# Binder design against a DUF4864 domain-containing protein

This site on a DUF4864 domain-containing protein posed a problem of mixed chemistry. Small nonpolar patches of alanine, methionine, proline and valine lay among arginines and other polar side chains, spread over helices, a loop and strands. A binder had to cover those patches while accommodating the charges around them.

Target sequence: MSEREYPVADLPTPRETYSPGDAVSLQLDALETNDDPFENAGIMTAYNFASPANRRSTGPLDRFIAMVQSPQYRPMIDFEEAVRGPVERDENYAEQRVTVTGPDGRTTTYEFGLSVQSVGEFRGCWQTDRVVVV

Starting minibinder, 65 residues: MSLEEKFEEAFEDALEVLEKYGADLAALFIKNRFYRDPEKRERAKEFFKEKGDPETIDFIFDRYR

All structures and binding outcomes described here were computed, and none was measured in an assay.

In the starting model, the binder's first helix presented E9, D13, E16 and Y21 to the target. The second helix contributed D24, L25, L28, F29, N32 and R33, and the following loop added Y35 and R36. A script chose the mutations, and each design was made from and compared with the parent, meaning the best design up to that point. Residues belong to the binder unless marked as the target's.

## Design 1: Y to M at position 21, N to Y at position 32

This design came out far behind the starting sequence in the prediction. Y21 had rested against target A66. N32 had hydrogen-bonded to target Y73, touched target V132 and paired its backbone with that of target V133. The variant could not be placed reliably. A tyrosine may have been too large for the space around N32, although the loss of the ring at position 21 could also have mattered.

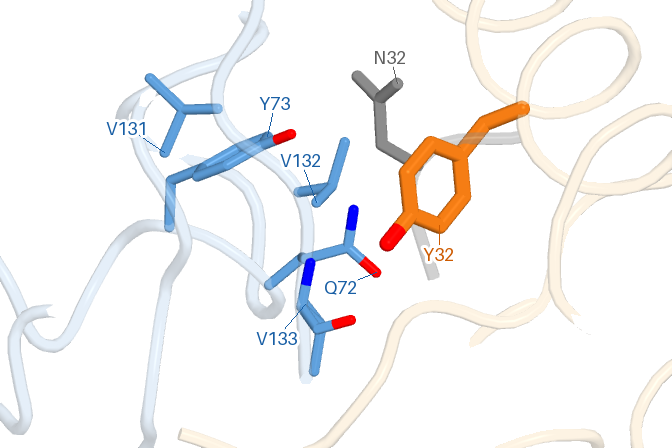
N to Y at position 32, overlaid on the parent's pose, with the old side chain gray, the new one orange, and target Q72, Y73, V132 and V133 blue. These views use one predicted model apiece and draw its polar contacts as dashes; some don't hold up in repeat predictions, and the text doesn't count them.

## Design 2: N to H at position 32, R to V at position 33

The pair brought a large predicted loss. These neighbors ended the second helix, where N32 had bonded to target Y73 and R33 had lain along target Q72 and V133. No dependable binding geometry emerged. Histidine might not have reproduced asparagine's hydrogen bond, and valine offered much less reach than arginine.

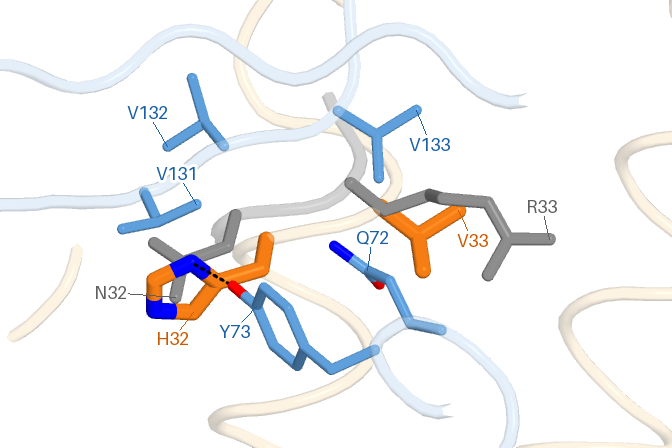
N to H at position 32 and R to V at position 33, with target Q72, Y73 and V133.

## Design 3: E to Y at position 16, L to M at position 25

The prediction put this design behind the parent. E16 had touched target P71 and formed a salt bridge with target R74, while L25 had nestled against target R63, A66 and M67. The new arrangement was uncertain. Removing the charge opposite an arginine was a plausible cost, but could not be separated from the methionine's effect.

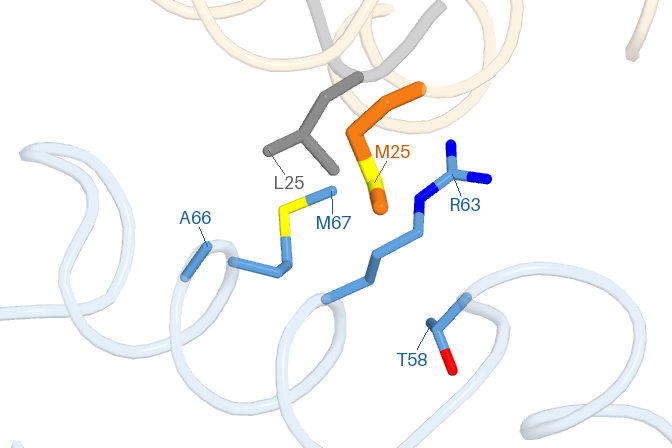
L to M at position 25, with target T58, R63, A66 and M67.

## Design 4: F to M at position 29, K to R at position 31

These second-helix mutations gave a large predicted gain. Like the phenylalanine before it, M29 lay against target Q72 and hydrogen-bonded to it through the binder backbone. Neither lysine nor arginine at position 31 held a lasting target contact, so the contacts did not explain the gain. A flexible methionine may have fitted the target loop better than a rigid ring. Both mutations were carried forward in the new parent.

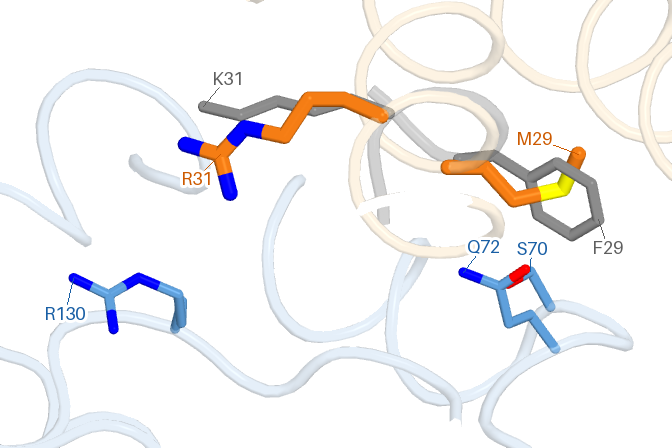
F to M at position 29 and K to R at position 31, with target S70, Q72 and R130.

## Design 5: V to T at position 17, R to G at position 36

The design came out far ahead in the prediction. Position 17 only grazed target S70 and P71, before and after. R36 had formed salt bridges with target E95 and E111, but had also sat near the positive charge of target R97, and glycine gave up all of these interactions.

Elsewhere, E9 settled against target R106, D13 gained a salt bridge to that arginine, and K20 came near the like charge of target R74. A more flexible loop may have let the first helix seat better, though neither mutation was tested alone. T17 and G36 joined M29 and R31 in the parent.

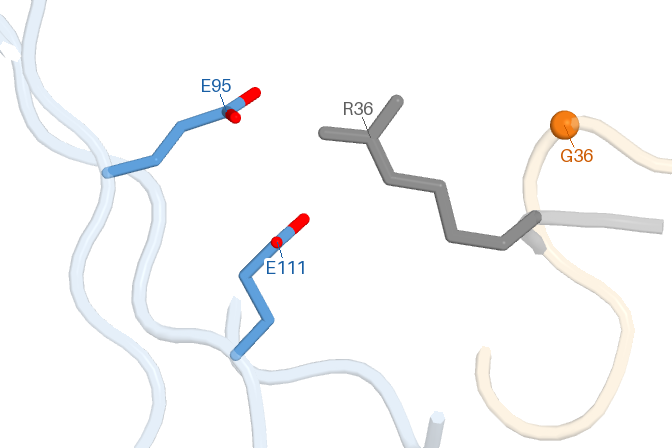
R to G at position 36, with target E95 and E111.

## Design 6: Y to A at position 35, Y to R at position 64

Replacing these loop tyrosines led to a predicted loss. Y35 had hydrogen-bonded to target R130 and lain across it and target V132, whereas alanine reached only the valine. Y64 had hydrogen-bonded to target R63, and R64 found no stable partner. L28 gained contact with target M67 and K20 moved away from target R74, but these shifts apparently did not make up for the missing tyrosines.

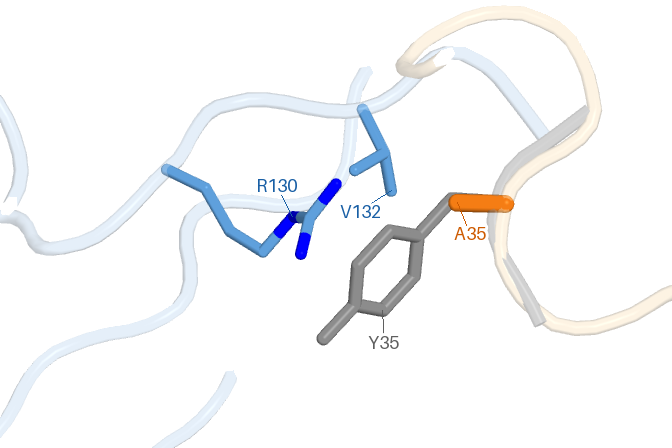
Y to A at position 35, with target R130 and V132.

## Design 7: L to P at position 28, Y to D at position 35

This combination fell far behind in the prediction. L28 had covered target S57 and T58, and Y35 had covered target R130 and V132. The model gave no trustworthy placement for the variant. Proline, which lacks a backbone amide hydrogen, probably disturbed the second helix, and aspartate offered little of tyrosine's broad surface.

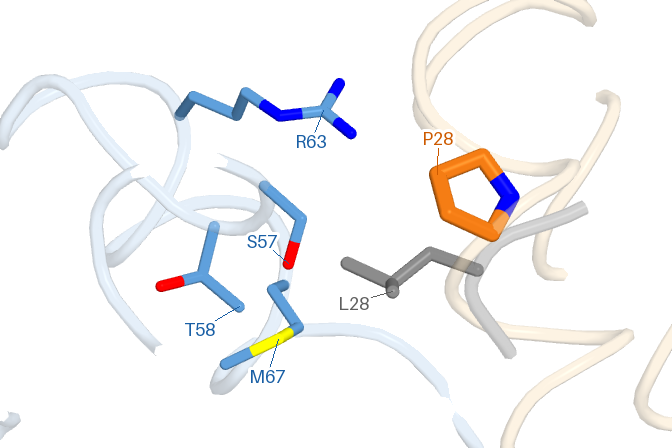
L to P at position 28, overlaid on the parent's pose, with target S57, T58, R63 and M67.

## Design 8: Y to I at position 21, M to L at position 29

The result was a large predicted loss. In the parent, Y21 had spanned target A66 and S70, and M29 had leaned on target Q72. How the variant sat remained unresolved. Both replacements were nonpolar but shorter and branched, which suggested that reach and shape mattered at one or both positions.

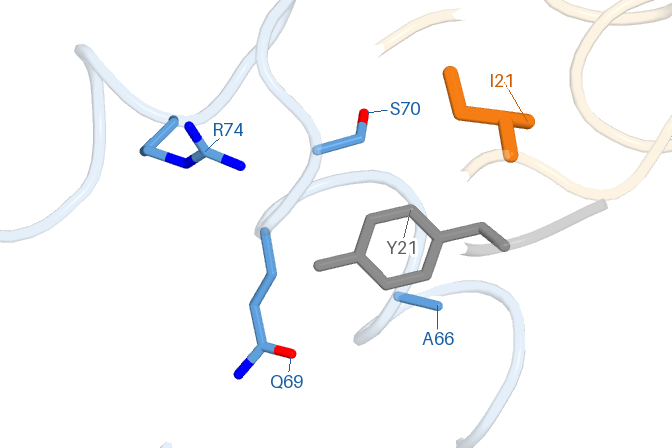
Y to I at position 21, superimposed on the parent's pose, with target A66, Q69, S70 and R74.

## Design 9: E to D at position 9, Y to I at position 35

In the prediction, this design finished far behind the parent. E9 had lain against target R106 in a salt bridge, while aspartate, with the same charge but one methylene fewer, made no lasting contact. I35 still touched target V132 but lost target R130. The backbone hydrogen bond between N32 and target V133 also disappeared, suggesting that the disturbance spread beyond the mutated side chains.

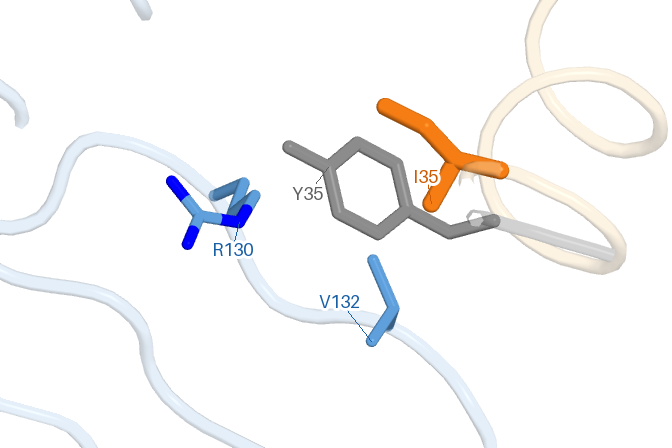
Y to I at position 35, with target R130 and V132.

## Design 10: L to I at position 25, M to F at position 29

A large predicted loss followed. Where leucine had fitted against target R63, A66 and M67, isoleucine only skimmed them and target S70. Restoring phenylalanine preserved position 29's contacts with target Q72. The visible loosening was thus at position 25, but the design also reversed part of design 4, so either mutation could have been responsible.

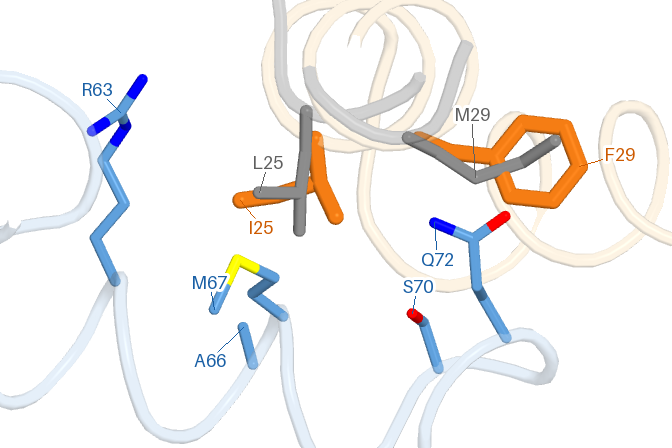
L to I at position 25 and M to F at position 29, with target R63, A66, M67 and Q72.

## Design 11: D to W at position 13, R to Y at position 33

With these aromatic residues, the design came out far behind in the prediction. D13 had touched target P71 and paired with target R106. R33 had hydrogen-bonded to target Q72 and contacted target V133, despite the nearby like charge of target R106. No reliable complex was obtained. Lost polar bonds or added bulk may have outweighed any relief from that repulsion.

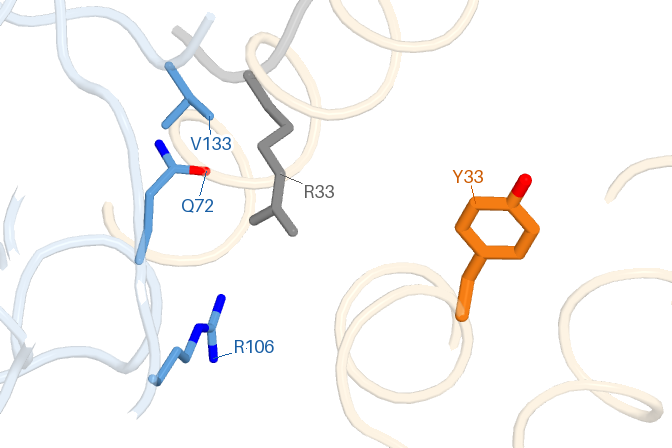
R to Y at position 33, overlaid on the parent's pose, with target Q72, R106 and V133.

## Design 12: M to L at position 29, R to F at position 33

The predicted loss was large. M29 and R33, a helical turn apart, had both engaged target Q72, and their replacements could not be located with confidence. Phenylalanine had no side-chain donor to offer the glutamine, which may have contributed. Leucine at position 29 had also accompanied a loss in design 8, likewise with another mutation.

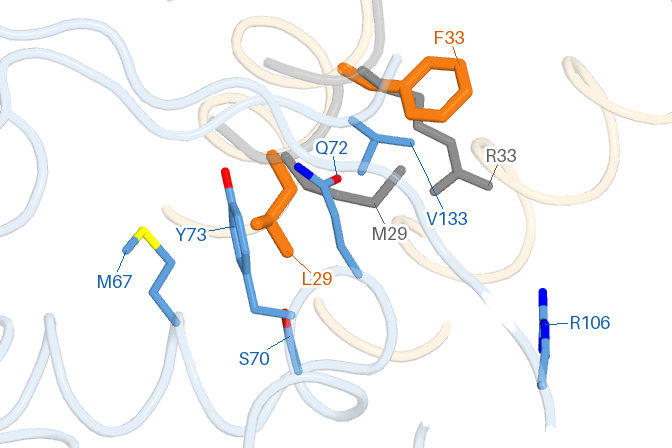
M to L at position 29 and R to F at position 33, with target Q72, Y73, R106 and V133.

## Design 13: E to D at position 9, Y to K at position 21

The prediction left this variant far behind. The mutations shortened the acid that had reached target R106 and removed the ring that had covered target A66 and S70. Lysine also added positive charge facing an arginine-rich surface. Any of these could have hurt, but the modelled complex was too uncertain to distinguish them.

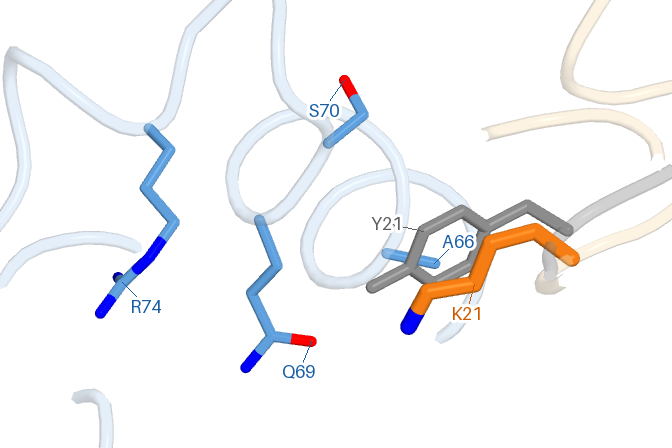
Y to K at position 21, with target A66, Q69, S70 and R74.

## Design 14: D to E at position 24, L to F at position 25

Enlarging these second-helix neighbors produced a predicted loss. D24 had formed a salt bridge with target R63, which the longer glutamate merely brushed. F25 retained leucine's contacts with target R63, A66 and M67, but Y64 lost its hydrogen bond to target R63. The extra bulk may have upset the polar arrangement around that arginine, even with the charge conserved.

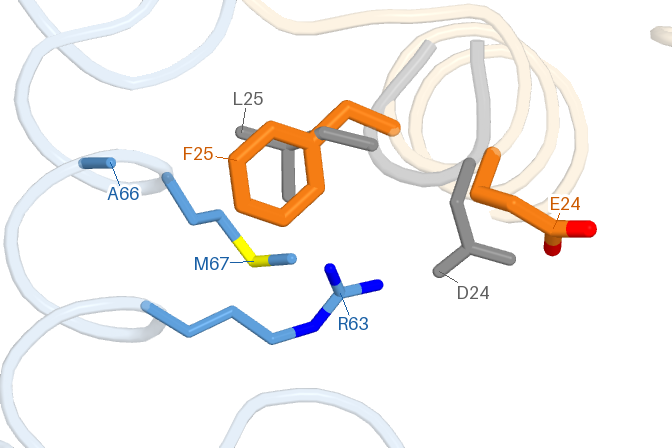
D to E at position 24 and L to F at position 25, with target R63, A66 and M67.

## Design 15: M to D at position 29, N to G at position 32

This design landed far behind the parent in the prediction. M29 had contacted target Q72, and N32 had linked target Y73 with the strand carrying target V132 and V133. The variant had no well-defined position. Aspartate removed nonpolar surface, while glycine removed the amide side chain and may have loosened the helix end.

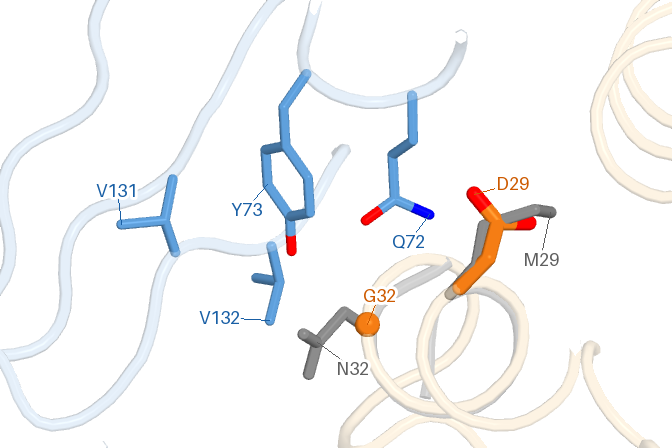
M to D at position 29 and N to G at position 32, with target Q72, Y73, V131 and V132.

## Design 16: D to E at position 13, Y to T at position 21

Together, these first-helix mutations gave a large predicted loss. D13 had met target P71 and R106, and Y21 had met target A66 and S70. The new contacts could not be assigned. Glutamate may have misplaced the charge, or threonine may have been too small to stand in for the ring.

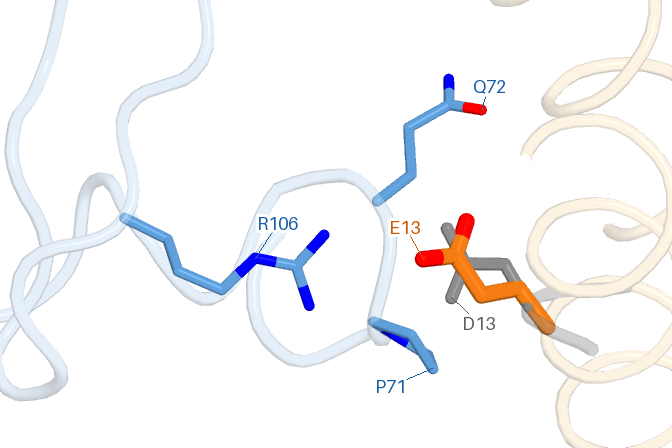
D to E at position 13, with target P71, Q72 and R106.

## Design 17: E to N at position 9, Y to L at position 35

The variant came out far behind in the prediction. The shorter, neutral N9 lost target R106. L35 touched target R130 without hydrogen-bonding to it and no longer reached target V132. Y21 also parted from target A66, and N32 lost its contact with target V132 and its backbone bond to target V133. As in design 9, changing positions 9 and 35 appeared to loosen the wider interface.

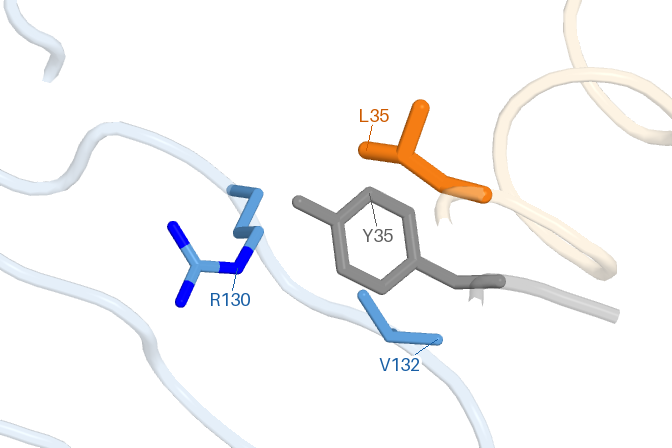
Y to L at position 35, with target R130 and V132.

## Design 18: L to I at position 25, T to V at position 56

This design was about level with the parent in the prediction and was not carried forward. I25 kept target A66 but lost target R63 and M67. Position 56, in the fourth helix, had no persistent target contact with either residue.

Other shifts may have compensated. Y21 met target Q69 and hydrogen-bonded to its backbone, R31 bonded to target S57, and K20 moved away from target R74. Since isoleucine was tolerated here, F29 became the likelier cause of the loss in design 10, although it was never isolated.

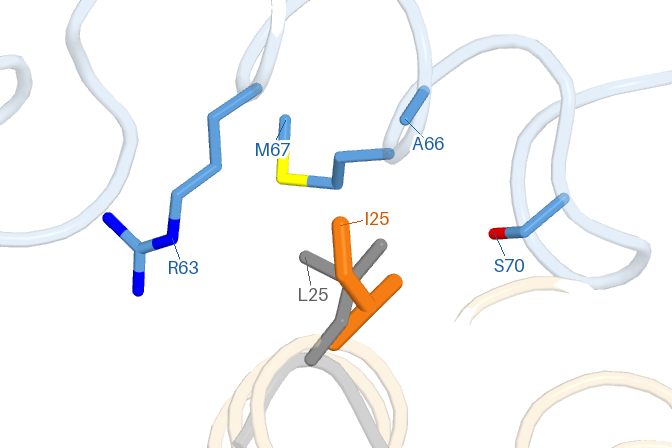
L to I at position 25, with target R63, A66, M67 and S70.

## The resulting binder and what the predictions favored

Design 5 was the best overall, far ahead of the start in the prediction and with a confidently modelled interface. It carried V to T at position 17, F to M at position 29, K to R at position 31 and R to G at position 36.

Final sequence: MSLEEKFEEAFEDALETLEKYGADLAALMIRNRFYGDPEKRERAKEFFKEKGDPETIDFIFDRYR

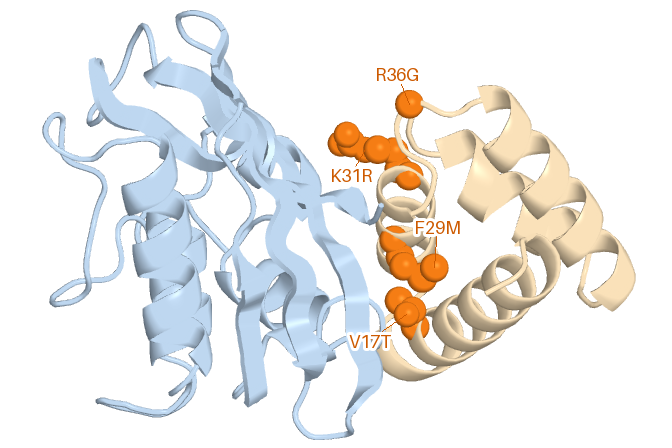
The whole final complex, with the target pale blue, the binder pale orange and the side chains that differ from the start as orange spheres.

The predictions favored acids of suitable length opposite the target's arginines: E9 and D13 for target R106, E16 for target R74, and D24 for target R63, which also bonded to Y64. Over the target's helical surface, they favored a ring at position 21 and leucines at positions 25 and 28, with I25 tolerated in one setting. Around target Q72, the preferred side chains were the long, flexible M29 and R33. Along the target's terminal strand, the preference was for a small amide at position 32 and a tyrosine at position 35, each combining close contact with hydrogen bonding, followed by glycine in the binder's loop.

Because the mutations came in pairs, these assignments remained inferences. With that limit, the predictions argued against proline in the second helix, aromatic residues at positions 29, 32 and 33, and replacing Y21 or Y35. They also gave no support to treating aspartate and glutamate as interchangeable, since every such swap at position 9, 13 or 24 accompanied a predicted loss.